# Tuning an antibody against an AraC/XylS-type helix-turn-helix domain

The target comes from an HTH araC/xylS-type domain-containing protein of the Bacteroidota/Chlorobiota group. The site spans one helix and the target's C-terminal stretch.

Target sequence: MIALTGVSASRFVRNYRLEHAHQLLQNKVGTVSEIAYRVGYSSPAYFTKCFTEDYGISPSQVKKEV

Starting antibody Fv: VH: QVQLQESGPGLVKPSETLSLTCTVSGGTFMSSFISLGWIRQPPGKGLEWIGSISRSGSTYYNPSLKSRVTISVDTSKNQFSLKMNSMTAADTAVYYCARTYYYYRSRFSKRHRQAISYWGQGTLVTVSS VL: QSALTQPPSVSGAPGQRVAISCTGSSALIGDDNAVHWYQQLPRTAPKLLIYGNSNRRSGVPDRFSGSQSGTSASLVITGLQPEDEADYFCQSTDSKTGVWVFGTGTKVTVL

Computed backbone of the complex, before any changes:
Amino acid sequence: MIALTGVSASRFVRNYRLEHAHQLLQNKVGTVSEIAYRVGYSSPAYFTKCFTEDYGISPSQVKKEV
Amino acid sequence: QVQLQESGPGLVKPSETLSLTCTVSGGTFMSSFISLGWIRQPPGKGLEWIGSISRSGSTYYNPSLKSRVTISVDTSKNQFSLKMNSMTAADTAVYYCARTYYYYRSRFSKRHRQAISYWGQGTLVTVSS
Amino acid sequence: QSALTQPPSVSGAPGQRVAISCTGSSALIGDDNAVHWYQQLPRTAPKLLIYGNSNRRSGVPDRFSGSQSGTSASLVITGLQPEDEADYFCQSTDSKTGVWVFGTGTKVTVL
């Protein structure tokens, strides 16, 4: 798995979850906390941290775009 | 709230260079999903894309204007700018700065899903002697 | 070369339905693009109304709707109100060149 994707399994899962979260945010599917739980985070604060680190924009700021 | 504000001269002489700056406040300046750009509208006419710049520094210009346009960024001031050389009367227009958002789930997918999420108020630039 | 064509004007009485078409090549309207719609009130900057063919931006009334089929997109206003009198522009990105293309614009007049 890692050799085929060029990333670790944990990084792959993180990328997948955050891409799914971005789609849900754009489609107005719920609050930031609801989306965090839905994509597999147990902490909305940690989700926000990871999302912002990877994308350079917070989940709440994404919601303001839509 | 995200706000964009154009600044620069409202009058430019023929053959001279237009220089405009846009200040972005109230939100994220640039990100994986946010690019910055310039659009113009001649009085009573339609909208024309001038160009854009991504977070990585890649620039994209309207082919009809490419030879005389430069877009640059100053991240320390949350500002980006437009320079347009060799101005003529045909360049008289309202100039808007723009902040785009990528309304698709992945930055590795097609960039063709970008929309202008925030516009500046616009600044009229008249080219006259 | 690449163009998004809109009717120059449409009109309706308050409460009526108006539709604005936006047509272009398959490079401008198709599976690889999305059509966005902007409202420009008199003497103001445009603002984003509909993104991704059919998604209303927050704060946009339900009477505005967008759709896309084939190489055509449409903005529909139902229950037309006097404040809807504005210019409306469609926009997409050419899938071959990456050029941002705006429609020719439609003036909506409320009678």
């Amino acid at each position: 798995m890692i050799a085929l994707t060029g990333v670790s399994a944990s990084r792959f899962v993180r990328n997948y979850r955050l891409e799914h979260a971005h789609q849900l945010l754009q489609n107005k599917v719920g609050t930031v906390s609801e989306i965090a739980y839905r994509v597999g985070y147990s902490s909305p604060a940690y989700f926000t941290k990871c999302f912002t680190e990877d994308y350079g924009i917070s989940p709440s700021q994404v919601k303001k775009e839509v | 709230q995200v706000q964009l504000q154009e600044s620069g001269p409202g009058l430019v002489k023929p053959s001279e260079t237009l220089s405009l700056t846009c200040t972005v406040s109230g939100g994220t300046f640039m990100s994986s999903f946010i690019s910055l750009g310039w659009i113009r509208q001649p009085p009573g006419k339609g909208l024309e894309w001038i160009g854009s710049i991504s977070r990585s520094g890649s620039t994209y210009y309207n082919p009809s204007l490419k030879s005389r346009v430069t877009i640059s960024v100053d991240t320390s001031k949350n500002q980006f700018s437009l320079k347009m050389n060799s101005m003529t009367a045909a360049d008289t227009a309202v100039y808007y700065c723009a902040r785009t958002y990528y309304y698709y789930r992945s930055r590795f997918s097609k960039r063709h899903r970008q929309a202008i999420s925030y516009w500046g108020q616009g600044t009229l630039v008249t080219v006259s002697s | 070369q690449s163009a998004l064509t809109q009717p120059p004007s449409v009109s309706g009485a308050p409460g009526q339905r108006v539709a604005i078409s936006c047509t272009g090549s398959s490079a401008l309207i198709g599976d690889d693009n999305a059509v966005h719609w902007y409202q420009q009130l008199p003497r103001t900057a445009p603002k984003l109304l509909i993104y991704g063919n059919s998604n209303r931006r927050s704060g946009v009334p339900d009477r505005f709707s967008g759709s896309q089929s084939g190489t055509s997109a449409s903005l529909v206003i139902t229950g037309l109100q006097p404040e809807d009198e504005a210019d409306y522009f469609c926009q997409s990105t050419d899938s071959k060149t990456g050029v941002w293309v705006f429609g020719t614009g439609t003036k909506v007049t409320v009678l």

Every structure and binding outcome here is computed, not measured. HC and LC mark the antibody's heavy and light chains, each numbered sequentially. Each step modifies the incumbent, the best design so far.

## Step 1: HC R99→S + Y102→F

HC R99 forms a salt bridge with target E65, and the HC Y102 backbone hydrogen-bonds to target Q26. What does replacing both do?

Prediction: The variant ranks lower and is dropped. No reliable pose emerges. Since phenylalanine keeps the backbone groups, losing the charge pair is the likelier cause.

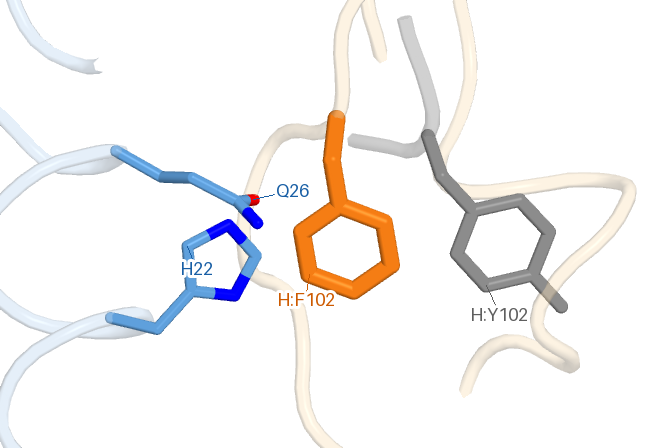
HC Y102→F overlaid on the earlier pose near target H22 and Q26, with the old side chain gray, the new orange and the target blue. Only one of the repeated predictions is pictured each time, with dashes for its possible hydrogen bonds; the description keeps to bonds found in a majority of the models.

## Step 2: HC Y104→V + I116→V

HC Y104 hydrogen-bonds to target Q26 through its backbone, while HC I116 has no lasting target contact. How do two valines fare?

Prediction: The modelled interaction gets stronger, and both are kept. HC V104 retains the bond and nestles against target Q23, suggesting that a compact side chain suits this helix.

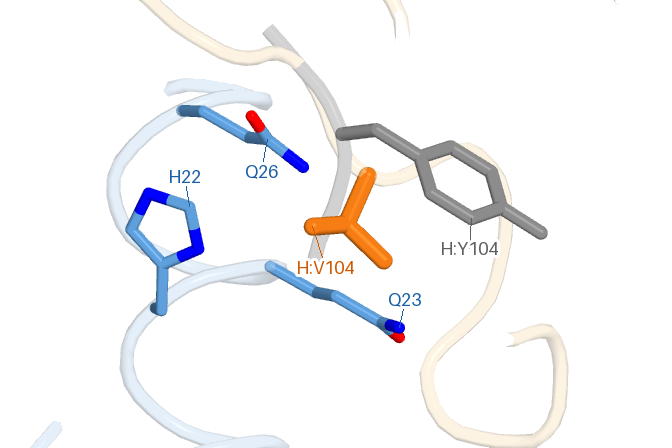
HC Y104→V beside target H22, Q23 and Q26.

## Step 3: HC T28→P + F29→L + S32→K + Y102→L

HC T28 grazes target G56, I57 and Q61, and HC S32 hydrogen-bonds to target Y55. HC Y102 now only brushes target H22 and Q26, and HC F29 has no steady contact. What happens when all four change?

Prediction: This design ranks higher and becomes the incumbent. HC P28 rests on target I57 and Q61, HC K32 keeps the backbone bond to target Y55, and LC R57 gains a bond to the target K64 backbone. Proline's nonpolar packing may help, though no replacement is isolated.

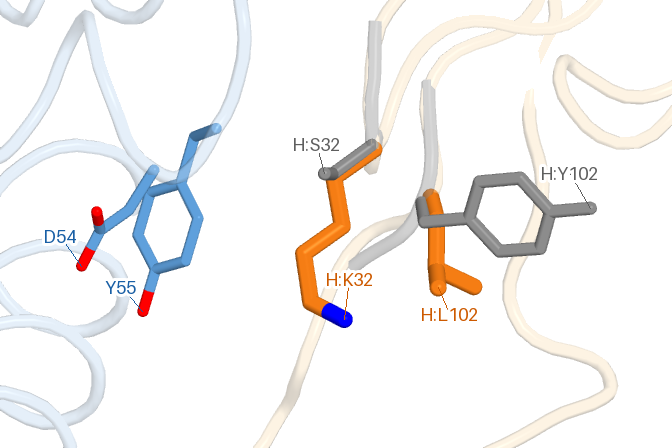
HC S32→K + Y102→L, with target D54 and Y55.

## Step 4: LC R57→K + S58→F

LC R57 hydrogen-bonds to the backbone of target K64 and E65, and LC S58 pairs backbones with target V66. How does the target's tail respond?

Prediction: The pair is predicted to strengthen binding and carries forward. LC K57 loses arginine's bonds but still touches target V66. LC F58 keeps the backbone pairing and leans on target K64, while HC R107 reaches target H20 and Q23. Either addition could contribute.

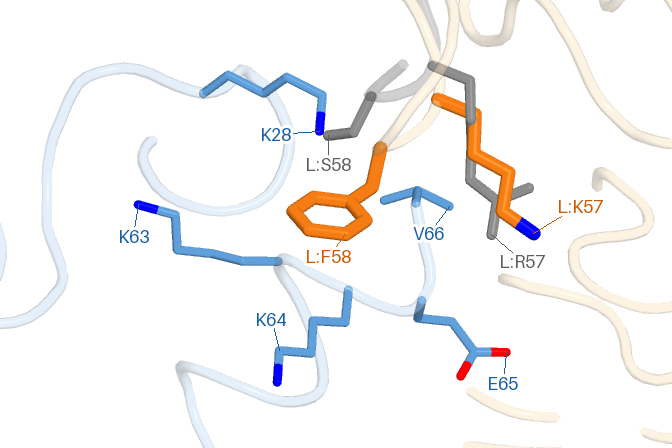
LC R57→K + S58→F near target K28 and K63 through V66.

## Step 5: HC S31→A + LC F58→S

HC S31 lies against target G56 and I57, and LC F58 against target K64. What comes of shrinking both?

Prediction: Predicted affinity is lower, so the incumbent stays. HC A31 keeps the same neighbors, and LC S58 adds a hydrogen bond to the target K63 backbone. These contacts leave the decline unexplained.

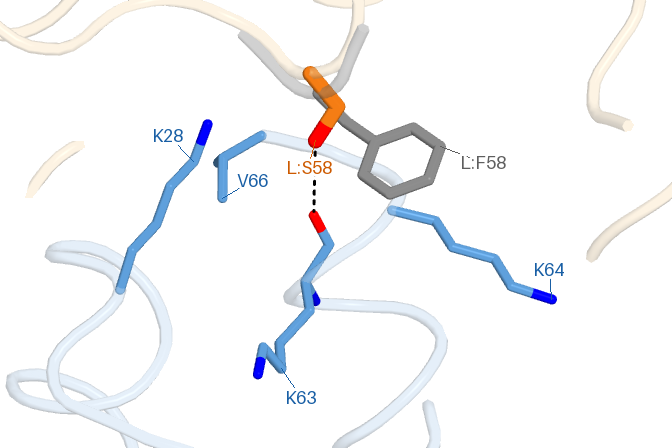
LC F58→S near target K63, K64 and V66.

## Step 6: HC F33→Y + Y103→E + R107→G + S117→V

HC F33 sits on target H22 and Y55, and HC Y103 on target Q26. HC R107 hydrogen-bonds to target Y16 and H20, and HC S117 to target E65. What is the combined effect?

Prediction: The variant ranks far lower, has no dependable pose and is discarded. Valine cannot supply serine's hydrogen bond, but any of the replacements could be responsible.

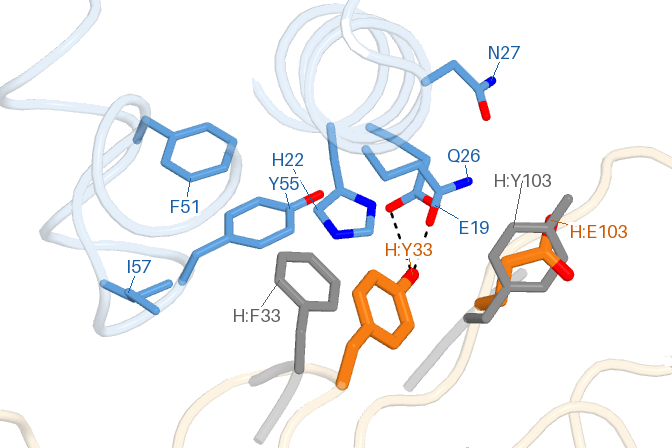
HC F33→Y + Y103→E, with target H22, Q26 and Y55.

## Step 7: HC L102→G + Y118→E + LC Y51→N + K57→R

HC L102 skims target Q26, and HC Y118 contacts target K64 and E65. LC Y51 touches target Q26, K28 and V66, and LC K57 also meets V66. Where does this set land?

Prediction: The modelled interaction gets much weaker, and the incumbent holds. The pose is uncertain. Removing two aromatic rings and placing a negative charge near target E65 are plausible costs.

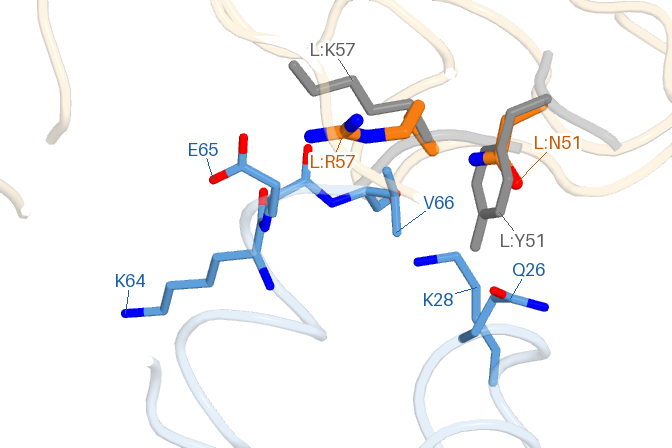
LC Y51→N + K57→R overlaid on the earlier pose near target Q26, K28 and V66.

## Step 8: HC S117→D + LC F58→W

HC S117 hydrogen-bonds to target E65, and LC F58 contacts target K64 and V66. What do an acid and a larger ring bring?

Prediction: Predicted affinity is far lower, and neither is kept. No convincing pose forms. Aspartate may repel target E65, or tryptophan may crowd the tail.

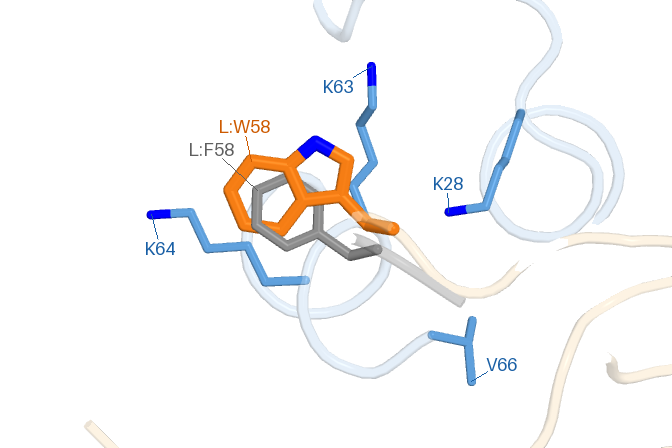
LC F58→W overlaid on the earlier pose near target K63, K64 and V66.

## Step 9: HC R105→S + LC F58→S

HC R105 scarcely reaches target Q23, while the LC F58 ring lies on target K64. What if both become serine?

Prediction: The design is predicted to bind more tightly and takes over as incumbent. LC S58 hydrogen-bonds to the backbone of target K63, K64 and V66, while HC S105 makes no steady contact. Extra bonds to the tail may help, but LC F58→S also appears in the lower-ranking step 5, so the accompanying replacement seems to matter.

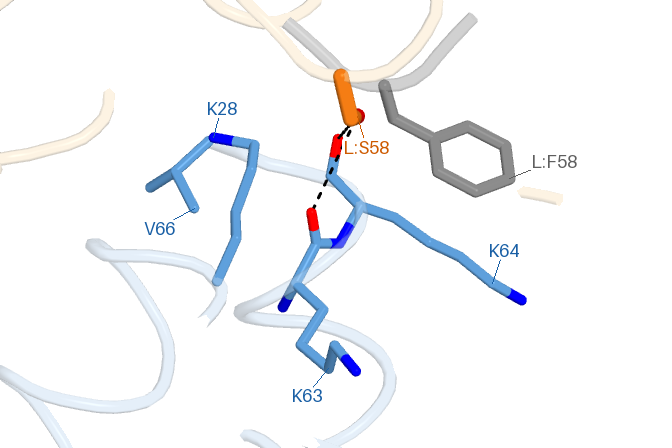
LC F58→S beside target K28, K63, K64 and V66.

## Step 10: HC Y103→Q + LC V99→D

HC Y103 only grazes target Q26, and LC V99 has no stable target contact. How do glutamine and aspartate compare?

Prediction: They are predicted to weaken binding greatly and are dropped. HC Q103 brushes target Q26 and N27, while LC Y51 and K57 lose hydrogen bonds to the tail, suggesting an indirect effect.

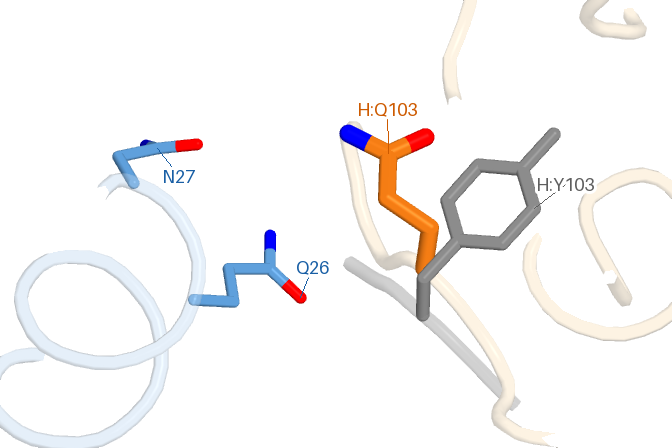
HC Y103→Q beside target Q26 and N27.

## Step 11: HC F33→G + G57→R

HC F33 presses against target H22 and Y55, while HC G57 has no consistent contact. What follows from removing one side chain and adding another?

Prediction: This pair ranks far lower and is set aside. No trustworthy pose results. Lost aromatic packing is a likely cause, though arginine might also distort its loop.

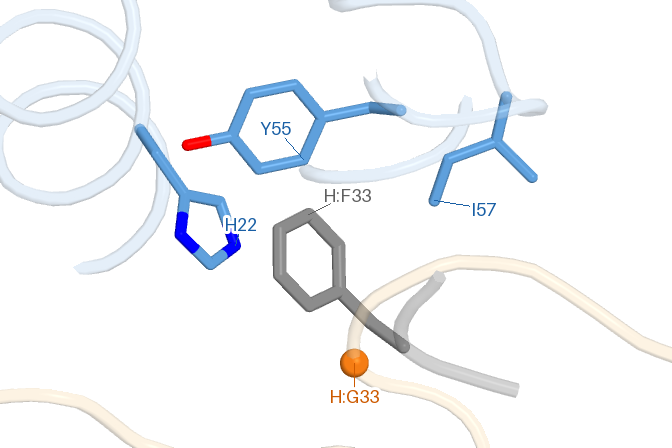
HC F33→G near target H22, Y55 and I57.

## Step 12: HC Y103→Q + F108→S

HC Y103 lightly touches target Q26, and HC F108 has no persistent target partner. What does replacing these rings do?

Prediction: The variant is predicted to bind more weakly, leaving the incumbent in place. HC Q103 still skims target Q26, but LC Y51, K57 and S58 lose bonds to the tail, perhaps because the antibody settles differently.

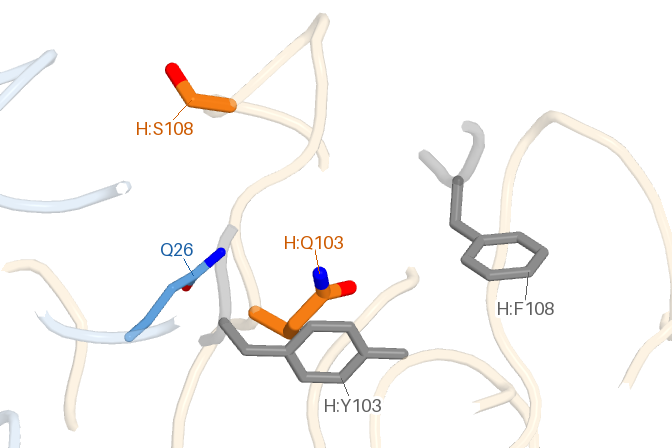
HC Y103→Q + F108→S, with target Q26.

## Step 13: HC S31→A + Y103→Q

HC S31 rests on target G56 and I57, and HC Y103 borders target Q26. How do these replacements combine?

Prediction: Predicted affinity is much lower, so neither stays. Local contacts persist, but HC Y101 loses its packing against target V62, and LC Y51 and S58 lose bonds to the tail. The cost again appears indirect.

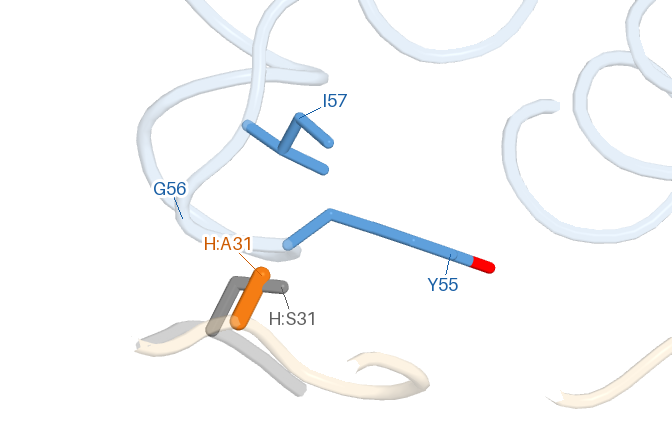
HC S31→A beside target Y55, G56 and I57.

## Step 14: HC S31→A + S106→P

HC S31 meets target G56 and I57, whereas HC S106 has no steady contact. What happens with alanine and proline?

Prediction: The design ranks lower and is not kept. HC A31 packs as serine does, yet LC Y51 and K57 lose bonds to the tail. Proline may reshape its loop, although every variant with HC A31 so far ranks lower.

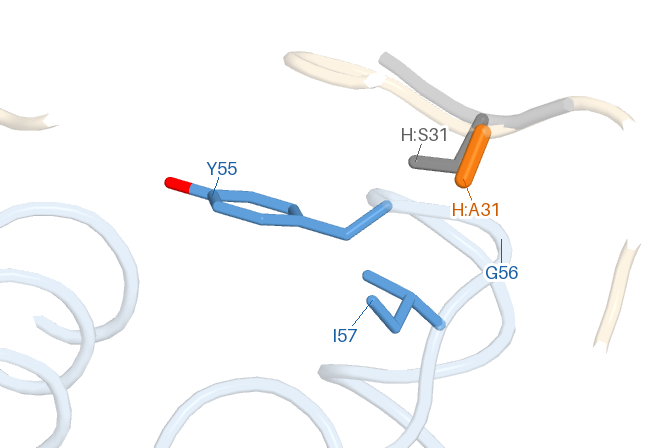
HC S31→A, with target Y55 through I57.

## Step 15: HC K32→M + Y103→Q

HC K32 lies against target Y55 and pairs with its backbone, while HC Y103 brushes target Q26. How does this combination rank?

Prediction: It ranks far lower, and the incumbent remains. HC M32 preserves lysine's contacts, but HC V104 loses packing against target Q23 and Q26. HC Y103→Q is the recurring suspect, though never tested alone.

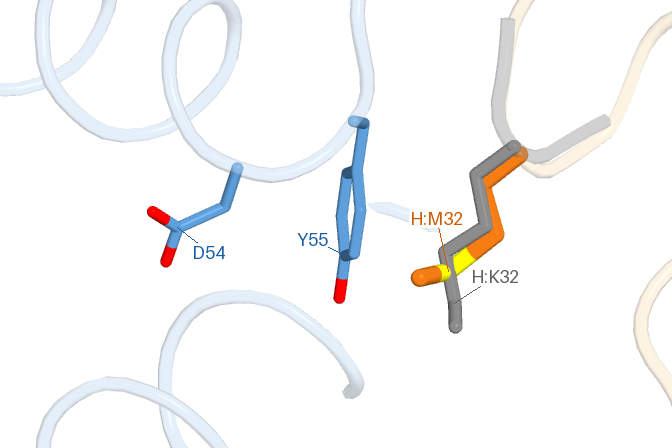
HC K32→M near target D54 and Y55.

## The resulting design

The best design comes from step 9. It carries HC T28→P + F29→L + S32→K + Y102→L + Y104→V + R105→S + I116→V and LC R57→K, with LC 58 back at serine. It ranks far higher than the start, and its interface is predicted with moderate confidence.

Final sequence: VH: QVQLQESGPGLVKPSETLSLTCTVSGGPLMSKFISLGWIRQPPGKGLEWIGSISRSGSTYYNPSLKSRVTISVDTSKNQFSLKMNSMTAADTAVYYCARTYLYVSSRFSKRHRQAVSYWGQGTLVTVSS VL: QSALTQPPSVSGAPGQRVAISCTGSSALIGDDNAVHWYQQLPRTAPKLLIYGNSNRKSGVPDRFSGSQSGTSASLVITGLQPEDEADYFCQSTDSKTGVWVFGTGTKVTVL

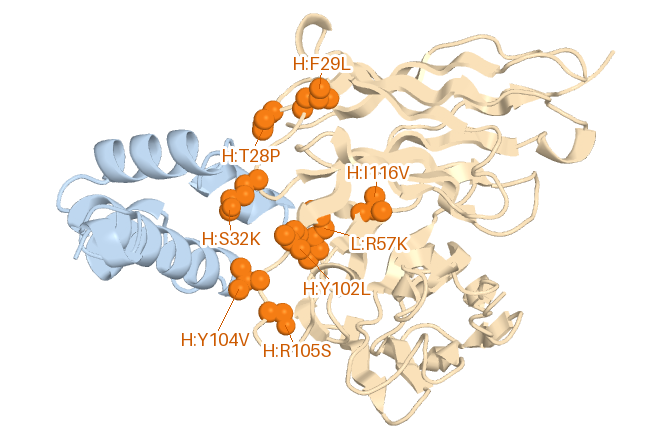
The final complex, with the target pale blue, the antibody pale orange and side chains that differ from the start as orange spheres.

## What this target wants

Because replacements always come in groups, these preferences are inferences. The predictions favor surrounding target E65 with a positive charge at HC 99, a small hydrogen-bond donor at HC 117 and tyrosines at HC 101 and 118. They favor phenylalanine at HC 33 against target H22 and Y55, proline at HC 28 against target I57, and compact valine at HC 104 against the helix bearing target Q23 and Q26. HC 32 pairs backbones with target Y55, while LC Y51, K57 and S58 hydrogen-bond to the tail's backbone.

The predictions disfavor acids near target E65, stripping the ring from HC 33, and alanine at HC 31. They also favor keeping HC Y103: it makes little direct contact, yet every variant that replaces it ranks lower.